A nanobody against a Bacillota phage tail protein

The starting design was a nanobody that sat against an acidic helix of its target, a phage tail protein from Bacillota, with all three CDR loops making contact. Binding was assessed from computer models of each complex, so structures and outcomes alike were predictions, not measurements.

Target: MIELSAEGIAKAHVLLSHIGNGAPKAISSALNRTIDGVKTDVTRKVTETYDIKAKDVRATLRVQKANTDTLQASVSANGSPIPLIKFRVTPNKPGQKKIGTLLRASVKRSGGKPISGAFVAKFKSGHIGIMQRDGKNRLPVKELYGPAVPQMMSENKVREYVVDGAGERFEKRLDHEIEWLLNKG

Starting nanobody: QVQLQESGGGLVQAGGSLRLSCAASGSISDIRAMGWYRQAPGKEREQVAGISRSGRTYYADSVKGRFTISRDNDTVYLQMNSLKPEDTAVYYCAAARMFLGFRTSSYDYWGQGTQVTVSS

The predicted pose of the binder on its target:
């Protein structure tokens, strides 16, 4: 979860202390505009780091908007693991694996790994997934998963990029709201 | 709670190079940006370079292409090449607990400064 608040930001504190009229609304507006940018930055940086499509990342994200009472906004992601088929997998369709080769999966864009006993299967529902046998037996099989989006968001490269961007976006948006308040008499 | 110690200043001929270092100690896990400022006698202090935890950088137009900021954990460096007499100033290290776009008002901690003198 990435949380934004006016707490600890000197400019917002000064605004609340010295410009009472409209200050909470201006701050909440800046937070809400910033959190929209944060959602975009999360999606972009996750897909730059992980071999996953942007639409699959966005589908897990939830935004909580600020209001004048809380002065806090957040972006969170569904904690469910992502099916491994949603990452880069070779082959990615049933029946395409060559005899004597292993299925390869790339979760991070930096590399991939062969997976023993893994194969692509299509279910009656139309779902395509990557299954793995337990040892050499035909059964039982299990579906393989990669990390959940919250885990991807916690990666230092992703988290640091998004947090820095959030601070910069908020400062810029808050300047705009202050300018508007001071110039509208 | 955070102490900043500059080093590497001194006297250098025009066209020469210096590398400044700033070591941060104390409660440093909270630092999200570090920067270098300079102040010449009778002038206002100005930011010459900054770097955020994510690797974003800022350079003043007057030093772009000649100065390079870098970070290695809790130490920030300023490599100063092709130095000019106009670069003569006290150089200060600064650190911020929040990255708000390399603004002077966001820097919470300041070093004591190190003198850089560039002779003709």
């Amino acid at each position: 979860m990435i949380e934004l608040s006016a707490e600890g930001i000197a400019k917002a504190h000064v605004l609340l202390s010295h410009i009472g009229n409209g200050a909470p609304k201006a701050i909440s507006s800046a937070l809400n505009r910033t959190i929209d940018g944060v959602k975009t930055d999360v999606t972009r940086k996750v897909t730059e780091t992980y071999d996953i499509k942007a639409k699959d990342v966005r589908a897990t994200l939830r935004v909580q908007k600020a209001n004048t009472d809380t002065l806090q906004a957040s972006v969170s992601a569904n904690g469910s693991p992502i099916p491994l088929i949603k990452f880069r997998v070779t082959p990615n369709k049933p029946g395409q694996k060559k005899i004597g080769t292993l299925l390869r999966a790339s979760v991070k864009r930096s590399g991939g790994k062969p997976i023993s006993g893994a194969f692509v299967a299509k279910f009656k529902s139309g779902h395509i997934g990557i299954m793995q046998r337990d040892g050499k037996n035909r059964l039982p099989v299990k579906e393989l998963y990669g990390p959940a989006v919250p885990q991807m968001m916690s990666e230092n490269k992703v988290r640091e990029y998004v947090v820095d961007g959030a601070g910069e976006r908020f400062e810029k948006r808050l300047d705009h709201e202050i300018e508007w308040l001071l110039n509208k008499g | 709670q955070v102490q900043l110690q500059e080093s590497g200043g001194g006297l250098v001929q025009a066209g020469g190079s210096l590398r400044l270092s700033c070591a941060a100690s104390g409660s440093i896990s909270d630092i999200r940006a570090m920067g270098w400022y300079r102040q010449a006698p009778g002038k206002e202090r100005e930011q010459v370079a900054g770097i955020s935890r994510s690797g974003r950088t800022y350079y003043a137009d007057s030093v772009k292409g000649r100065f390079t900021i870098s970070r290695d954990n809790d130490t920030v460096y300023l490599q100063m090449n092709s130095l000019k007499p106009e670069d003569t100033a006290v150089y200060y290290c600064a650190a911020a607990r929040m990255f708000l776009g390399f603004r002077t008002s966001s820097y919470d901690y300041w070093g004591q400064g190190t003198q850089v003198t560039v002779s003709s």

Residues were numbered sequentially along each chain, not by an antibody scheme. In CDR1, the binder's Arg32 formed salt bridges with target Glu160 and Asp164. From CDR2, Ser52 and Ser54 hydrogen-bonded to Asp164, Arg53 leaned on Glu160, and Arg56 paired with Glu168. In CDR3, Phe99 and Leu100 lay along the helix, Arg103 paired with Glu171 and Asp175, and Met98 reached Ile9 near the target's N-terminus. Each candidate added mutations to the incumbent, the best design so far, and was compared with it.

The first candidate was S54R/R56I/G101S. The binder's Ser54 had hydrogen-bonded to target Asp164, Arg56 had paired with Glu168, and Gly101 had only grazed Glu168. Carrying these mutations, the binder was impaired in predicted binding and had no reliable pose. Losing polar partners for two carboxylates was a plausible cause, though the three mutations could not be separated.

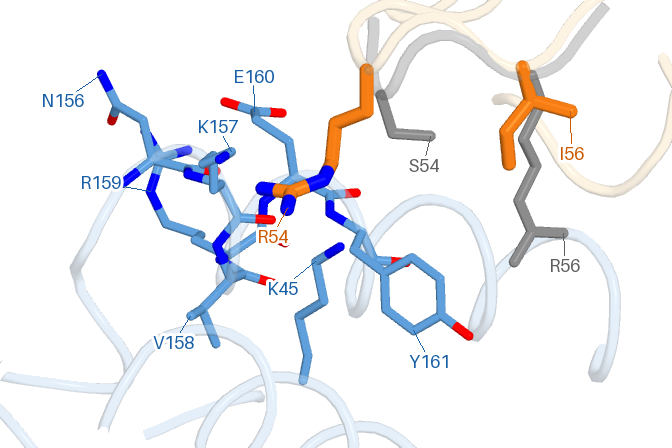
S54R and R56I overlaid on the earlier pose near target Glu160 and Tyr161, with old side chains gray, new ones orange and target residues blue. The close-ups each come from a single predicted structure, whose polar contacts are dashed; the text counts only contacts that most of the models share.

S52R/L100K replaced the binder's Ser52, hydrogen-bonded to target Asp164, and Leu100, which rested on Gly167 and Glu171. The result was a predicted loss of affinity. The model could not place this binder with confidence, suggesting that positive charge did not automatically suit an acidic surface.

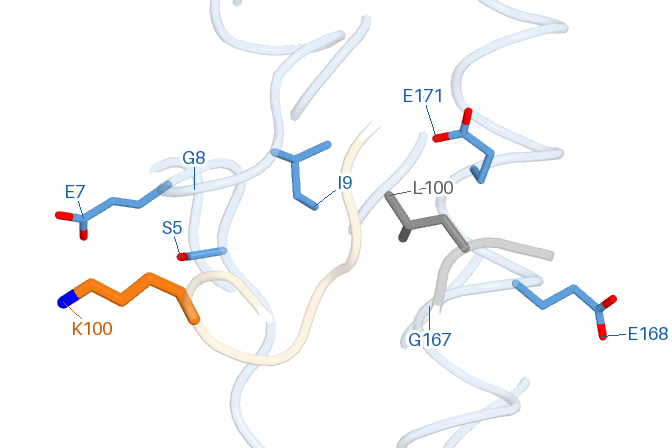
L100K overlaid on the earlier pose, near target Ile9, Gly167 and Glu171.

S52G/F99Y changed the same serine along with the binder's Phe99, whose ring lay against target Asp164 and Glu168. This variant was expected to bind less tightly than the incumbent. Its placement was uncertain, and either the hydroxyl removed at 52 or the one added at 99 might have been responsible.

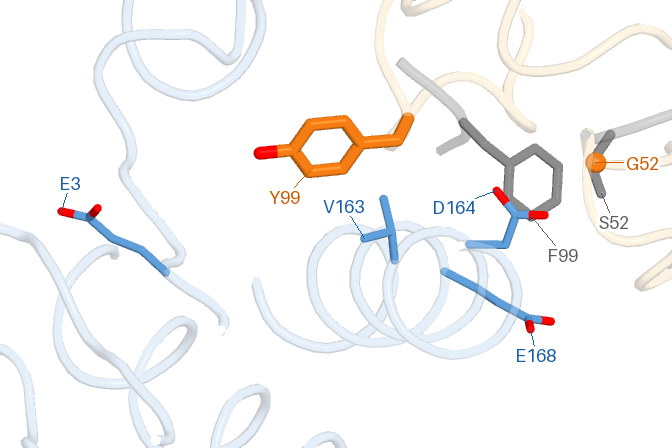
F99Y and S52G, with target Val163, Asp164 and Glu168.

D30N/M34T/L100F combined two CDR1 positions lacking steady target contact with Leu100, the binder's contact to Gly167 and Glu171. The computed call was worse. No dependable pose emerged; the larger ring may have fitted poorly, but the CDR1 mutations could also have disturbed the loop.

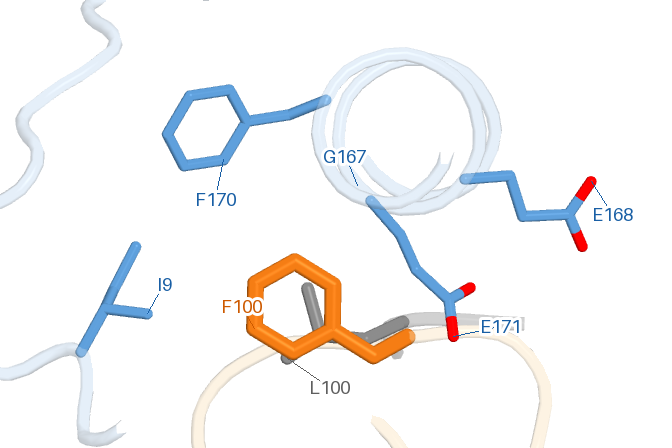
L100F, with target Ile9, Gly167, Phe170 and Glu171.

F99G removed the binder's ring from target Asp164 and Glu168. With this mutation alone, modelled binding was impaired, and the binder found no settled position. Glycine offers no packing surface and loosens a backbone, and either effect could have undermined CDR3.

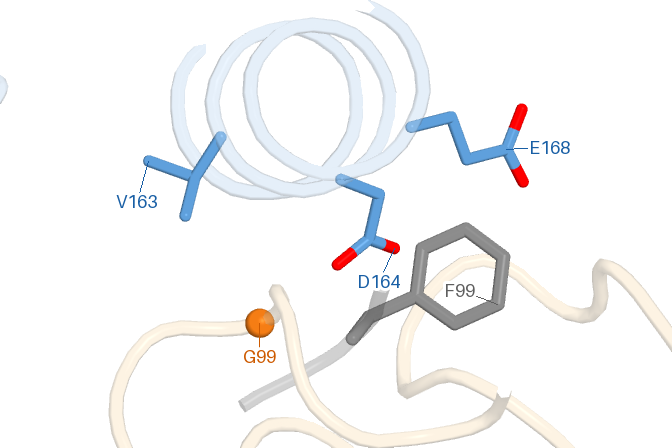
F99G, with target Val163, Asp164 and Glu168.

G55E altered a CDR2 glycine that had no steady contact with the target. It gave a predicted affinity gain and became the incumbent. The new Glu55 made no steady contact either, so the interface did not explain the improvement.

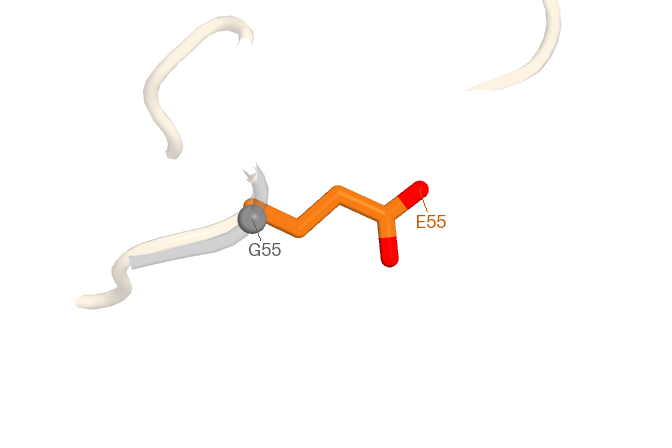
G55E, with no target residue near enough to be drawn.

S106L changed a CDR3 serine that likewise had no lasting target contact. The variant was predicted to bind far less tightly than the incumbent. No trustworthy pose was obtained, and with no contact to lose, the cause remained unclear.

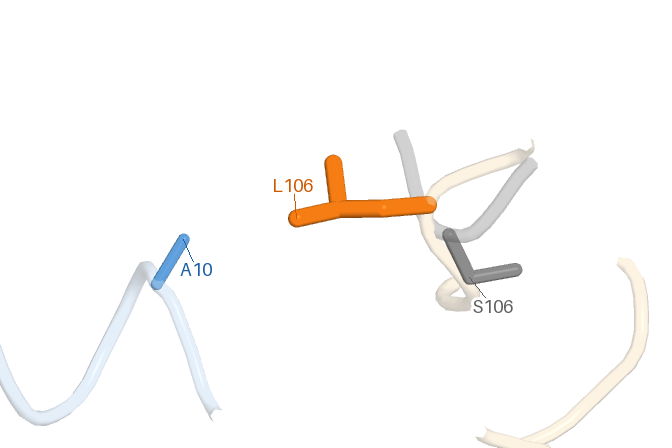
S106L overlaid on the earlier pose, near target Ala10.

S52T/L100W enlarged both the binder's Ser52, bonded to target Asp164, and Leu100, set against Gly167 and Glu171. The prediction came out far worse, without a credible pose. Threonine kept a hydroxyl while tryptophan added considerable bulk, making the latter the likelier suspect.

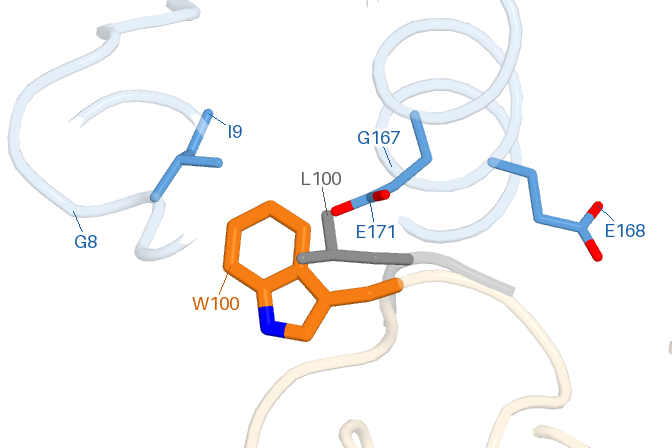
L100W, with target Gly8, Ile9, Gly167 and Glu171.

R53K/R56K exchanged two CDR2 arginines: Arg53 lay on target Glu160, while Arg56 touched Asp164 and formed a salt bridge with Glu168. Carrying both lysines, the binder improved in predicted binding and became the incumbent. Lys53 still met Glu160, and Lys56 kept the bridge while resting on Glu168. Both charges were preserved, and such similar contacts gave no clear reason for the gain.

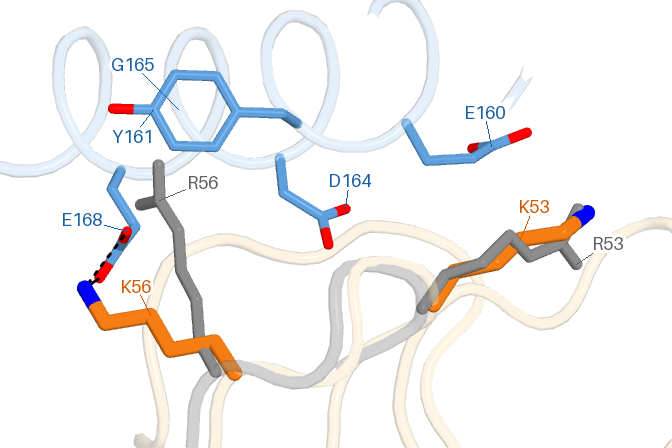
R56K and R53K, with target Glu160, Asp164 and Glu168.

K53R/L100E restored arginine at the binder's contact with target Glu160 and replaced the leucine lying on Gly167 and Glu171. Predicted affinity fell sharply, and the pose became unreliable. Arg53 had been tolerated before, so the likelier problem was Glu100, a negative charge placed beside target Glu168 and Glu171.

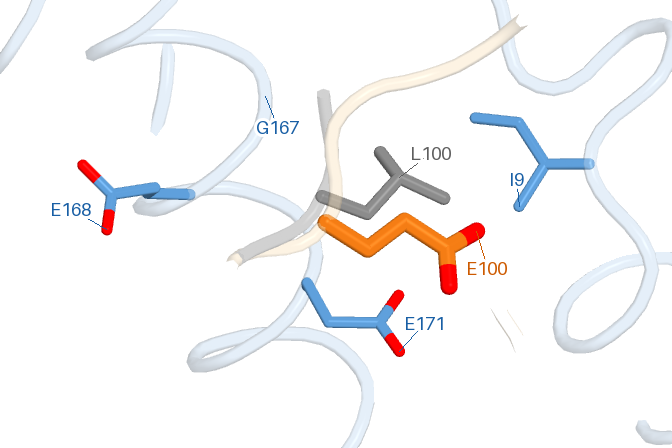
L100E overlaid on the earlier pose, near target Gly167, Glu168 and Glu171.

A33V/S106L mutated a CDR1 and a CDR3 residue, neither in steady contact with the target. This variant was expected to bind more tightly and took over as the incumbent. The pose shifted, and Leu106 packed against target Gly8 and Ala10, with a hydrogen bond between its backbone and that of Gly8. The binder's Leu100 left Glu171 for a largely hydrophobic patch of Leu4, Gly8, Ile9 and Phe170, while Met98 moved from Ile9 to Leu4, Ser5 and Gly8. In CDR2, Ser52 and Lys56 gained packing on Asp164, and Ser54 on Tyr161.

Engaging the N-terminal segment more fully probably helped. Yet S106L alone had fared badly, so its effect apparently depended on Val33, which made no steady contact, or on the lysines acquired in between.

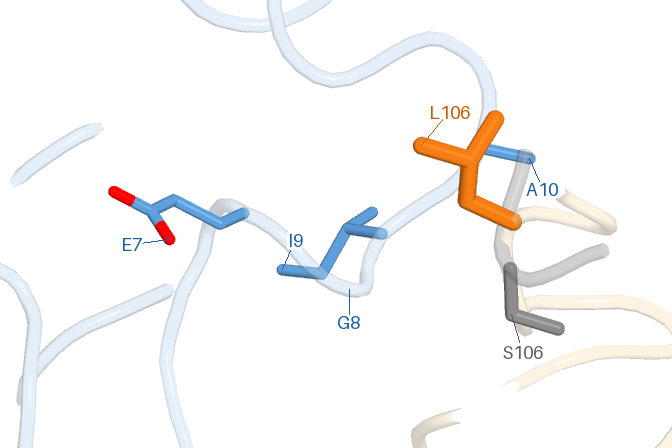
S106L with the old binder laid onto the new pose, beside target Gly8, Ile9 and Ala10.

F99S/L100A shrank the binder's Phe99, now on target Asp164, Gly167 and Glu168, and Leu100, now in the hydrophobic patch. The computed verdict was far worse, with no convincing pose. The small side chains presumably left too little nonpolar surface at the center of the interface.

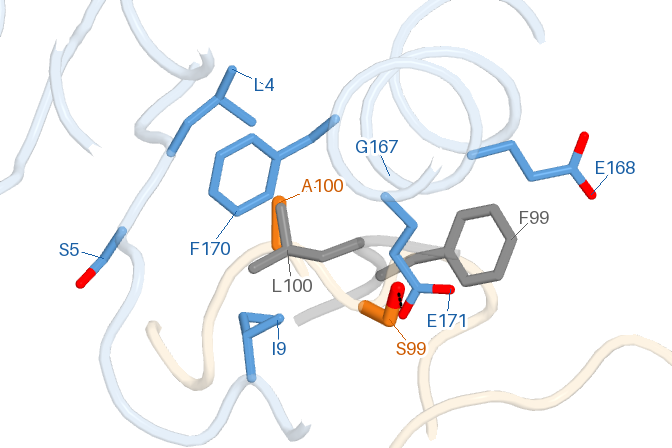
L100A and F99S, with target Leu4, Ile9, Gly167 and Phe170.

T104S/L106K changed the binder's Thr104, which hydrogen-bonded to target Glu171 and the Ala10 backbone, and Leu106, which lay on Gly8 and Ala10. Predicted binding was about unchanged, and the incumbent stayed. Ser104 merely touched Glu171, and Lys106 had no steady contact. The pose shifted, returning Met98 to Ile9 and Leu100 to Gly167 and Glu171, while CDR2 lost its recently gained packing. A second workable seating may have offset the lost bonds.

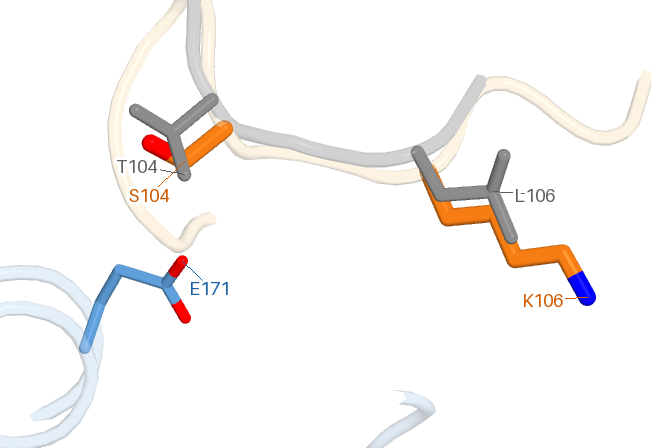
T104S and L106K with the old binder laid onto the new pose, beside target Glu171.

K56R/L106F replaced the binder's Lys56, which lay on target Asp164 and bridged to Glu168, and again Leu106, on Gly8 and Ala10. A large loss of affinity was predicted. Arg56 kept the lysine's contacts and added a hydrogen bond to the Tyr161 backbone, but Phe106 made no steady contact. Packing also disappeared between Met98 and Leu4, Ser52 and Asp164, and Ser54 and Tyr161. Phenylalanine seemed the likelier cause, though lost contact at 106 was not a full explanation, since the Lys106 candidate had held level.

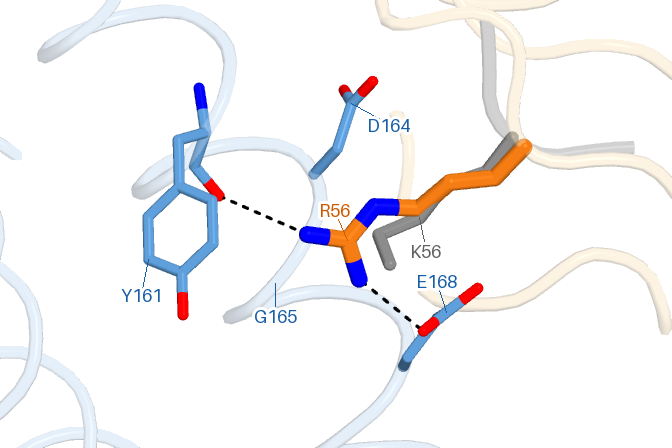
K56R, with target Tyr161, Asp164 and Glu168.

L100I swapped the binder's leucine on target Leu4, Gly8, Ile9 and Phe170 for its isomer. The variant was expected to bind far less tightly, and it could not be positioned reliably. Isoleucine is similarly hydrophobic but branches nearer the backbone, so shape appeared to matter here.

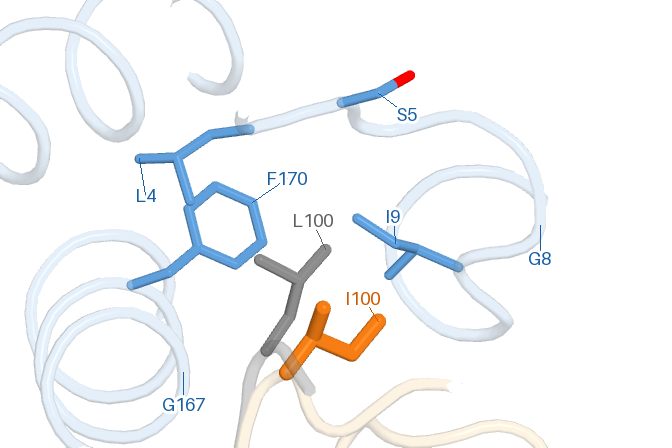
L100I, with target Leu4, Gly8, Ile9 and Phe170.

F99N put a small amide in place of the binder's ring on target Asp164, Gly167 and Glu168. The modelled call was far worse, again without a secure pose. Despite the acidic neighbors, this position seemed to need a broad nonpolar face that could lie over the helix at Gly167.

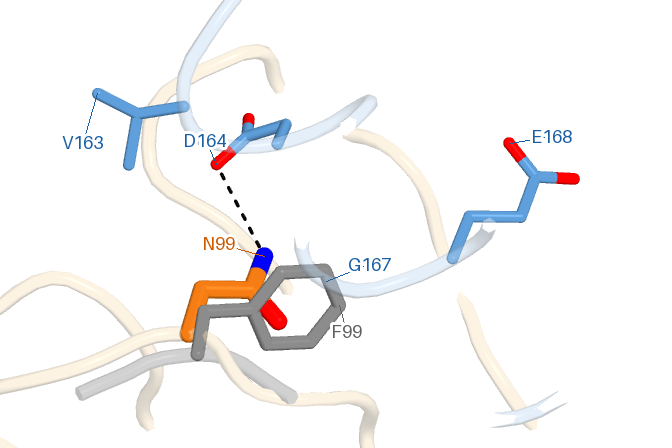
F99N, with target Asp164, Gly167 and Glu168.

M98F/L100F replaced the binder's Met98, on target Leu4, Ser5 and Gly8, and Leu100 in the adjoining patch. Carrying both rings, the binder was impaired in predicted binding. Phe98 touched Glu7 and Gly8, Phe100 retained only Ile9 and Phe170, and Ser52 and Ser54 lost packing on Asp164 and Tyr161, respectively. Neither ring reached Leu4, suggesting that the rigid pair fitted less closely than the aliphatic chains.

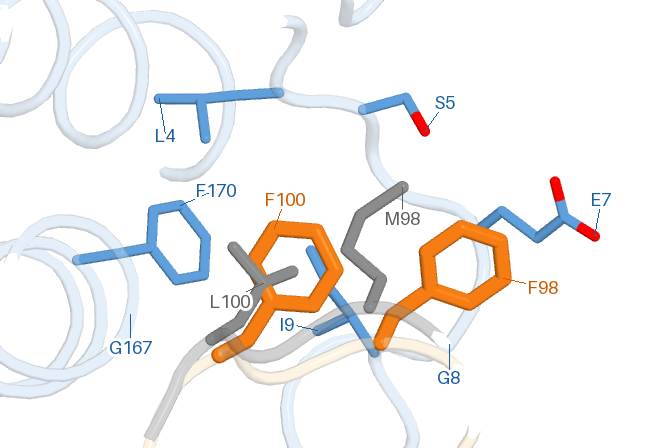
L100F and M98F, with target Leu4, Glu7, Gly8, Ile9 and Phe170.

R32A/S52T/K56R changed three binder residues around target Asp164. Arg32 formed a salt bridge with it and touched Val163, but sat near the like-charged Arg159; Ser52 hydrogen-bonded to Asp164; and Lys56 lay against it while bridging to Glu168. The outcome was a predicted affinity gain and a new incumbent. Ala32 only brushed Asp164, Thr52 kept the hydrogen bond and packing, and Arg56 kept the Glu168 bridge. Relief of repulsion from Arg159 may have outweighed the lost salt bridge, though no mutation could be credited alone.

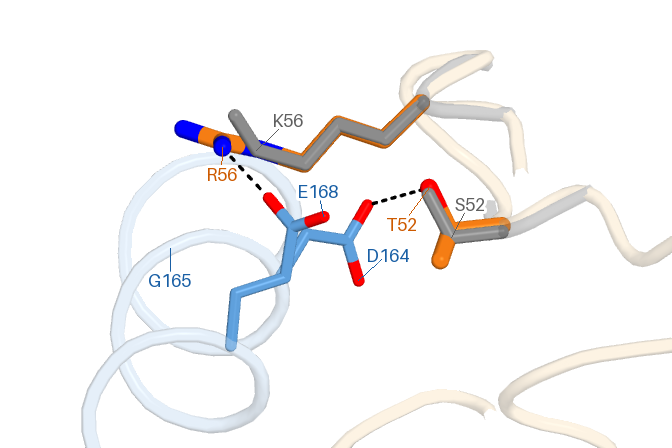
K56R and S52T, with target Asp164, Gly165 and Glu168.

That candidate was the best overall, with a confidently modelled interface and predicted binding far better than the start. It carried R32A/A33V/S52T/R53K/G55E/S106L, with position 56 back at its original arginine.

Final nanobody: QVQLQESGGGLVQAGGSLRLSCAASGSISDIAVMGWYRQAPGKEREQVAGITKSERTYYADSVKGRFTISRDNDTVYLQMNSLKPEDTAVYYCAAARMFLGFRTSLYDYWGQGTQVTVSS

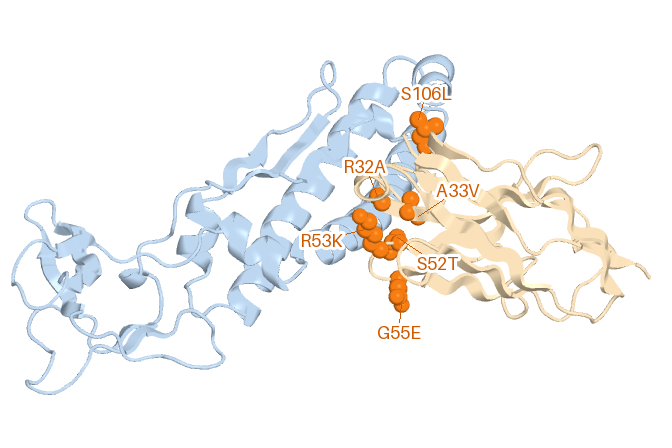
The final complex, with the target pale blue, the binder pale orange and side chains that differ from the start as orange spheres.

The predictions favored a binder that spanned the target's acidic helix and its N-terminal segment. Along the helix, that meant hydroxyl side chains at binder positions 52 and 54 for Asp164, and lysine or arginine at 53 and 56 for Glu160 and Glu168. Arg103, which was never varied, paired with Glu171 and Asp175, and Gly101 bonded backbone to backbone with Gly167. The arginine at 32, close to target Arg159, proved dispensable.

At the center, the models favored the binder's Phe99 over Gly167 and Leu100 against Leu4, Ile9 and Phe170; every candidate that replaced either was predicted to bind worse. Met98, Thr104 and Leu106 completed the contact with the N-terminal segment, although the last two could be exchanged together without predicted cost, and Leu106 was favorable only in the context of other mutations. The changes to avoid were small or polar residues at 99, charge, extra bulk or altered branching at 100, and probably an aromatic ring at 106.